Target, the G8 domain of Dictyostelium discoideum protein rliB: STWSNNLVPQPNENITIPAGKRVLISPCSISQTAIYQRIVIPATSELIFADSNLTMNVKDILVQGKFIMGTTKCRYNANINIIFHGSKTKVDTIAPFYGSKGIAVSAGGFISVHGKQYHNSWTKLAS

Starting minibinder: ITADGGTLEIILDRKRGLVILRADDPDDDEPDTLNFNADVQLELTPDGLLVDADVPVRPIEIDN

Structure prediction before any mutation:
């Protein structure tokens, strides 16, 4: 499946999911060798990964909305590798301009990753 | 997010209001890969951070 917004982004570009859209990523949606910058999922948007083998090279990912790779009812069976090419600085470098290697979640953000096995325990962490 | 029995490290950046899921090799300046063989459900709500994972979770607070 494809989205209407720059589905084959240029190397070294940020990818921003269109506001209010649910976008499905598949091997046909992106280059598997190009290194993108930040993927941004706005608060009203969802990025959903198709159950297909995929390699995605990015600097980082900012999740303000929903990042979905499988659910408890429809688990993700394929191999997906997200390779992070971010800064060497570990804890101070997920800044607005340039991130560290990883996925940053801002207020309201949601991540769901459910691979081949299911666990139904959860913990609230906050103070 | 590591699937092979590692620990899920969660970095709490209160200054920026962010929760960071870091790749599992923080001492290496080479690209790192997240493997998605573990269950993780995480939501940053106004009331706090909700985490459901099938691996141990290690919160790390930063103040920079």
């Amino acid at each position: 499946s494809t989205w209407s917004n720059n589905l084959v982004p240029q190397p070294n570009e940020n990818i921003t999911i269109p506001a209010g859209k649910r976008v499905l990523i598949s091997p046909c949606s992106i280059s598997q060798t190009a290194i993108y910058q930040r993927i941004v999922i706005p608060a009203t948007s969802e990025l959903i990964f198709a159950d297909s083998n995929l390699t995605m090279n990015v600097k980082d990912i900012l999740v303000q909305g929903k990042f979905i790779m499988g659910t408890t009812k429809c688990r993700y069976n394929a191999n997906i590798n997200i390779i992070f090419h971010g800064s060497k600085t570990k804890v101070d470098t997920i800044a607005p301009f340039y991130g560290s290697k990883g996925i940053a979640v801002s207020a309201g953000g949601f991540i769901s990753v459910h691979g081949k096995q299911y666990h139904n325990s959860w913990t609230k962490l906050a103070s | 997010i590591t699937a092979d029995g590692g620990t899920l490290e969660i970095i709490l950046d209160r200054k920026r209001g962010l929760v960071i899921l870091r790749a599992d090799d923080p001492d290496d300046d080479e690209p790192d890969t997240l493997n998605f063989n573990a269950d993780v459900q995480l939501e940053l709500t106004p009331d706090g951070l909700l985490v459901d994972a099938d691996v141990p979770v290690r919160p790390i607070e930063i103040d920079n």

The site consists mostly of target strands, which pair with binder strands through backbone hydrogen bonds around Ile82, Ile103, Val113 and Leu125. Below, residues numbered up to 64 belong to the binder, and higher numbers to the target. All structures and outcomes here come from computation, so they are plausible but untested by experiment.

## Variant 1

Q: What does p.Val40Phe do?

A: It is expected to enhance affinity. Position 40 keeps its backbone bond to target Val113, and the ring adds packing against Ile111 and Val113, probably covering hydrophobic surface that valine leaves open. The binder shifts, and this variant becomes the parent sequence, the base for further edits.

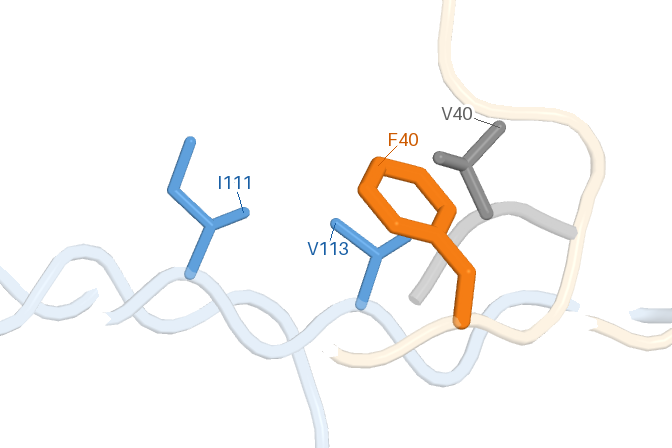
The p.Val40Phe edit, with the old side chain gray, the new one orange, and target Ile111 and Val113 blue. Each close-up shows one of several predicted models, with close polar atoms joined by dashes; some don't hold up in repeat predictions, and the text doesn't count them.

## Variant 2

Q: How does p.Asp39Ser + p.Leu50Arg fare?

A: The pair outperforms the parent sequence in silico and is kept. Ser39 gives up a salt bridge with target Arg75 and bonds to the backbone of Gly115 and Gln117, so a small polar residue may suit this loop. Arg50 sits near the like-charged target Lys124. Neither edit can be credited alone.

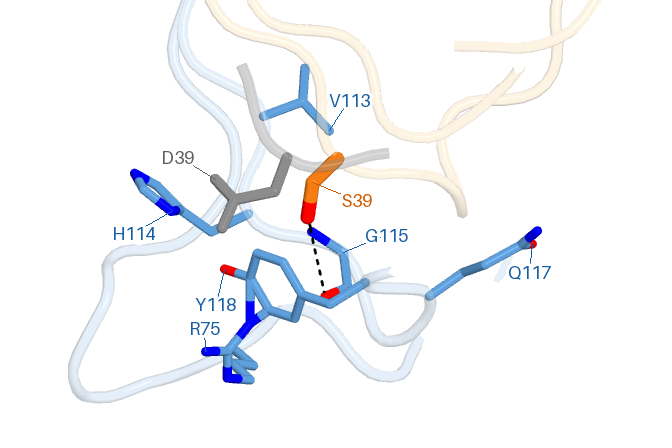
The p.Asp39Ser edit near target Arg75, His114, Gly115 and Gln117.

## Variant 3

Q: What follows from p.Ser39Val + p.Gln41Asn + p.Glu43Thr + p.Ile62Met?

A: This variant is predicted to bind far worse. Val39 trades hydrogen bonds to the target loop for packing on His114 and Tyr118, while Asn41 still bonds to Ser112. Thr43 only grazes target Phe110, and Met62 loses Tyr98. These losses may add up.

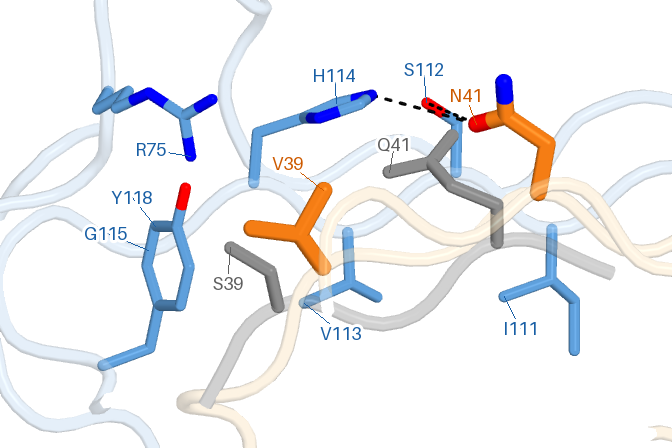
The p.Gln41Asn and p.Ser39Val edits near target Ser112, His114 and Tyr118.

## Variant 4

Q: And p.Ile1Leu + p.Ala23Pro + p.Leu34Met + p.Ser39Gln?

A: Predicted affinity is about the same, and the parent sequence stays. Leu1 loses target Val113 and Pro23 loses a backbone bond to Lys88. Perhaps in compensation, Met34 reaches target Ile103 and Gln39 bonds to Arg75 and His114.

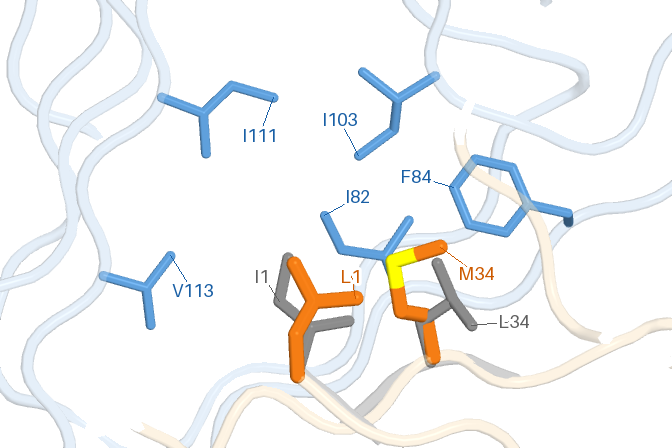
The p.Leu34Met and p.Ile1Leu edits with target Phe84, Ile103 and Val113.

## Variant 5

Q: What is the effect of p.Gly17His?

A: It is predicted to destabilize the complex. His17 rests against target Ala107, but glycine's backbone bond to that residue disappears. The binder also shifts, losing packing on target Tyr98 and Ile103, which may contribute to the cost.

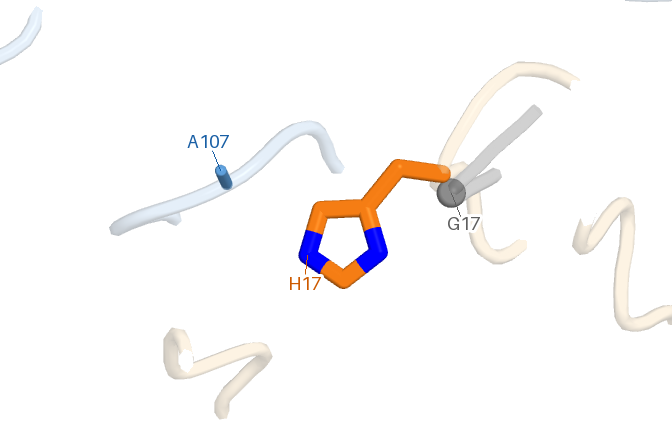
The p.Gly17His edit beside target Ala107.

## Variant 6

Q: How does p.Phe40Val + p.Gln41Asp compare?

A: It slightly underperforms in silico. In a shifted pose, Val40 loses target Ile111 and its backbone bond moves from Val113 to Gly115. Asp41 leaves target Ser112 for a salt bridge with Arg75 and a bond to His114, possibly offsetting part of the loss.

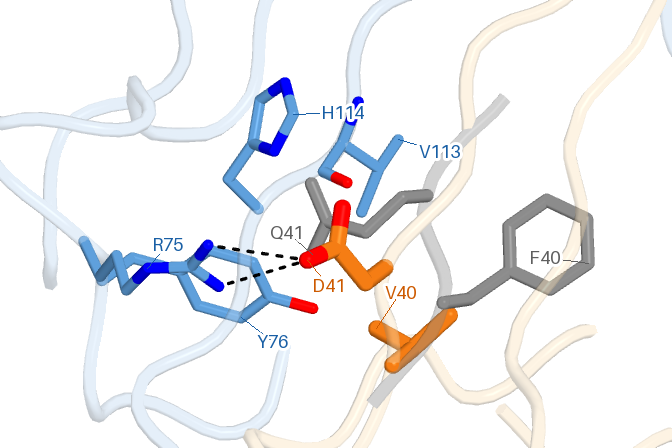
The p.Phe40Val and p.Gln41Asp edits near target Arg75, Tyr76, Val113 and His114, with the old binder overlaid on the new pose.

## Variant 7

Q: What happens with p.Leu21Ile + p.Ala38Phe?

A: Little change in affinity is expected, and neither edit is kept. Ile21 holds the backbone bond to target Ile103 but no longer packs against it. Phe38, like alanine, only brushes the target, so its bulk apparently adds little.

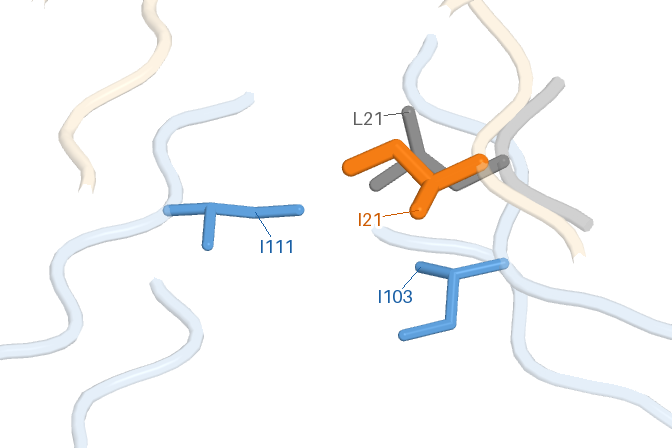
The p.Leu21Ile edit with target Ile103 and Ile111.

## Variant 8

Q: What about p.Asp32Phe + p.Phe36Lys + p.Val57Tyr + p.Pro59Ile?

A: In silico it roughly ties with the parent sequence, which stays. Lys36 leaves the target's hydrophobic cluster around Phe67, Met69 and Ile82 for Tyr76 and Asn79. Phe32 loses the salt bridge to target Lys88, and Ile59 loses Leu125. New aromatic packing, Phe32 on Phe84 and Tyr57 on Trp122, may balance this.

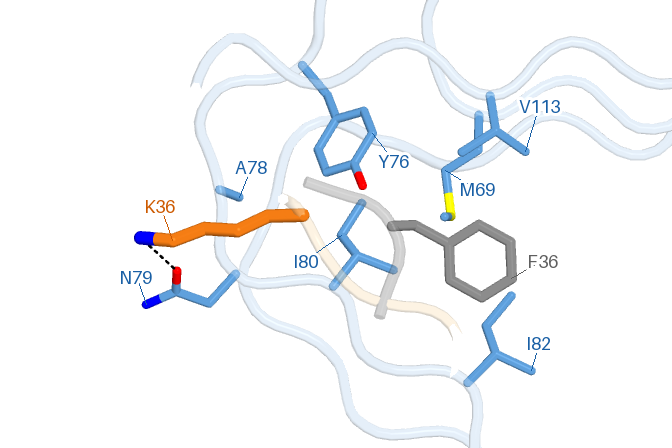
The p.Phe36Lys edit among target Met69, Tyr76, Asn79 and Ile82.

## Variant 9

Q: How does p.Gly17His + p.Thr45Ser + p.Asp52Glu + p.Pro59Phe fare?

A: It is predicted to bind far better, and all four edits enter the parent sequence. Phe59 lies against target Trp122 and Lys124, whereas proline met Leu125, and binder Ala53 gains a backbone bond with Trp122. His17 again touches target Ala107, Ser45 makes no lasting contact, and Glu52 makes only faint ones. Since p.Gly17His alone underperforms, the new ring at 59 is a plausible cause, though no variant isolates it.

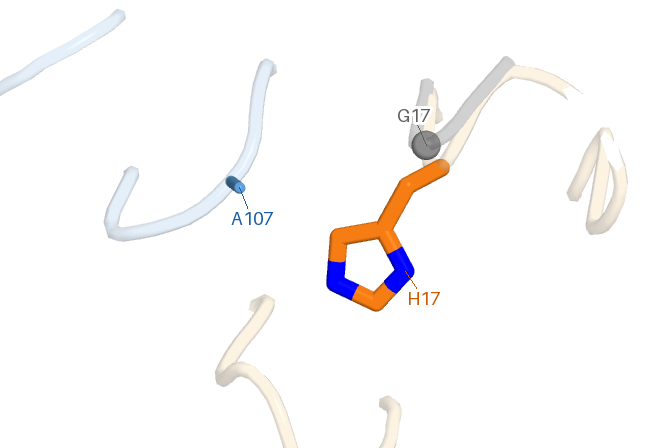
The p.Gly17His edit next to target Ala107.

## Variant 10

Q: What does p.Asp32Ser + p.Phe59Ile do?

A: The pair is expected to reduce affinity sharply. Ser32 keeps its backbone bond to target Phe84 but loses the Lys88 salt bridge and Lys101 packing. Ile59 loses target Trp122 and Lys124, and the binder shifts. Either edit could be responsible.

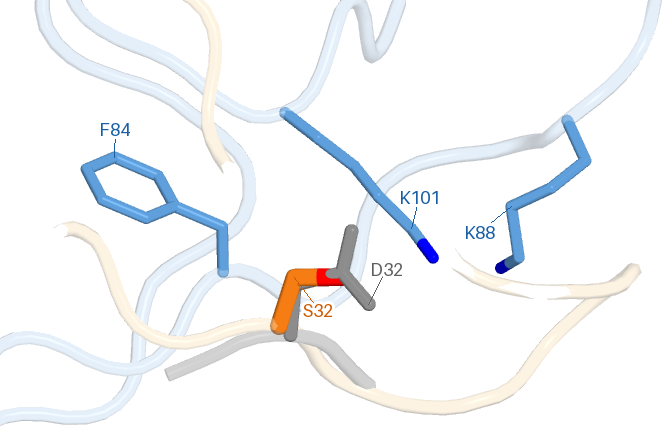
The p.Asp32Ser edit with target Phe84, Lys88 and Lys101.

## Variant 11

Q: What comes of p.Arg22Gln + p.Leu42Met + p.Val57Trp + p.Phe59Met?

A: Together they are predicted to destabilize the complex greatly. Gln22 removes a positive charge near target Lys88, and Met42 adds packing on Ile111. However, Trp57 and Met59 both lose hold of target Trp122, which may outweigh those changes.

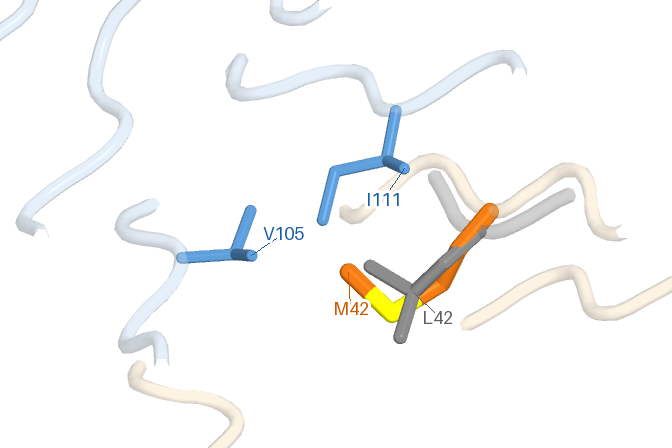
The p.Leu42Met edit with target Val105 and Ile111.

## Variant 12

Q: How does p.Asp47Ser compare?

A: It underperforms by a wide margin in silico. Asp47, in a binder loop, only skims target Ala126 and Ser127, and serine has no stable contact. Binder Asp13 also loses target Tyr98, but the local contacts do not explain the result.

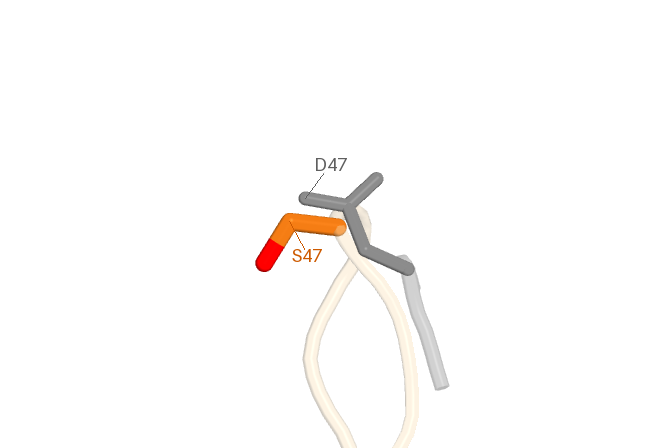
The p.Asp47Ser edit, with no target residue near enough to draw.

## Variant 13

Q: What is the effect of p.Asp13Ala?

A: Much worse binding is predicted. Asp13, on the binder's first strand, hydrogen-bonds to and packs against target Tyr98. Alanine does neither and the pose moves, suggesting that this contact helps seat the binder.

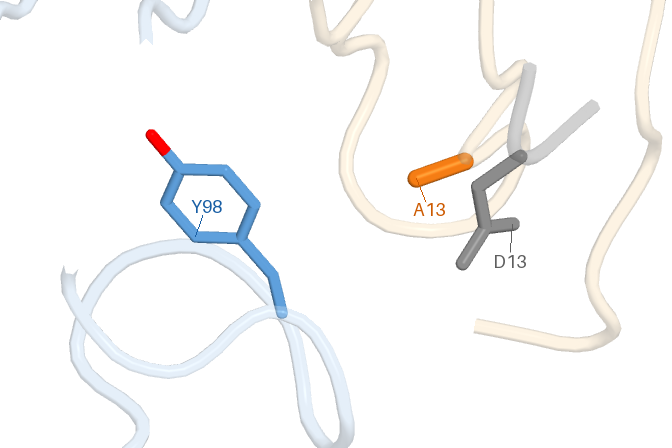
The p.Asp13Ala edit beside target Tyr98.

## Variant 14

Q: What happens with p.Ala53Asp?

A: It is expected to reduce affinity. Asp53 keeps the backbone bond to target Trp122 and adds packing there, so these contacts give no clear reason. A carboxylate against an aromatic ring may pay a price for shedding water.

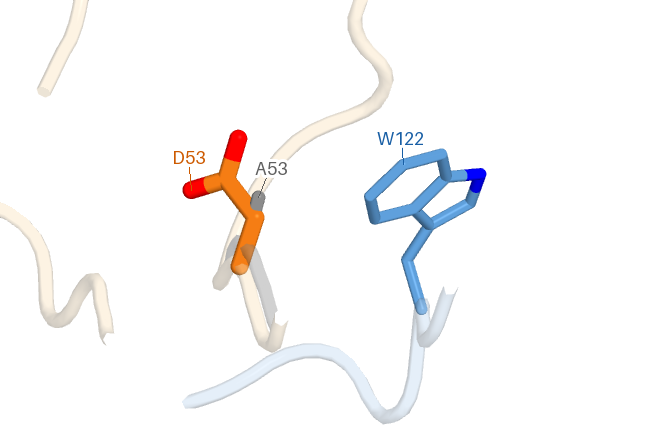
The p.Ala53Asp edit beside target Trp122.

## Variant 15

Q: What does p.Leu49Ile do?

A: The modelled complex is about as stable as before, and the edit is not kept. Ile49 preserves the backbone bond to target Ala126 and adds some packing, suggesting that either aliphatic side chain fits this strand.

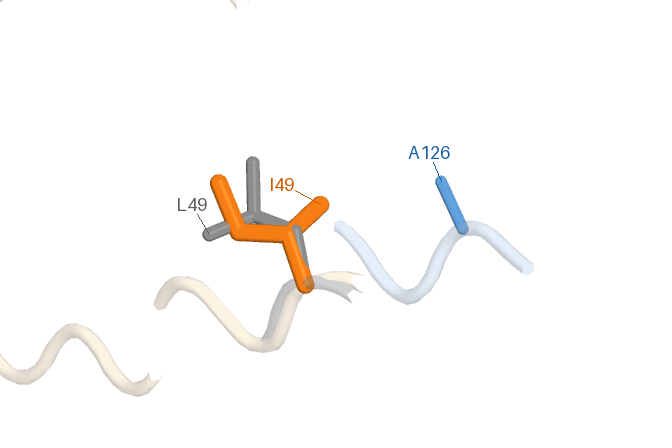
The p.Leu49Ile edit beside target Ala126.

## The resulting design

Variant 9 is the best overall and is predicted to bind far better than the start, with a confidently modelled interface. It carries p.Gly17His + p.Asp39Ser + p.Val40Phe + p.Thr45Ser + p.Leu50Arg + p.Asp52Glu + p.Pro59Phe.

Final sequence: ITADGGTLEIILDRKRHLVILRADDPDDDEPDTLNFNASFQLELSPDGLRVEADVPVRFIEIDN

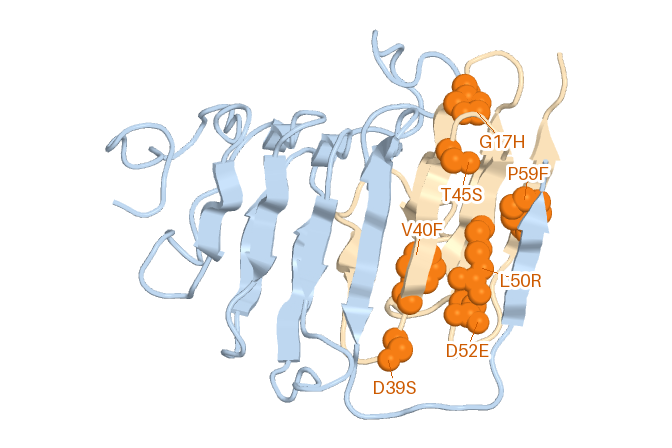
The final complex, target pale blue and binder pale orange, with side chains changed from the start as orange spheres.

## What this target wants

The predictions favor a binder that pairs its backbone with the target's strands, through positions 19, 21, 32, 34, 40, 42, 49, 51 and 53. They also favor aromatic rings at binder 40, against target Ile111, and probably at 59, against Trp122 and Lys124. The preferred polar residues are Asp13, facing target Tyr98, and, less certainly, Ser39 by the Gly115 loop and Asp32 near Lys88. Binder Phe36 fills a hydrophobic cluster, though it and Asp32 can be replaced in one combination.

They disfavor alanine at binder 13, serine at 47, aspartate at 53, and histidine at 17 as a lone edit. Both combinations that replace Phe59 also fare far worse in silico, so that ring is best retained.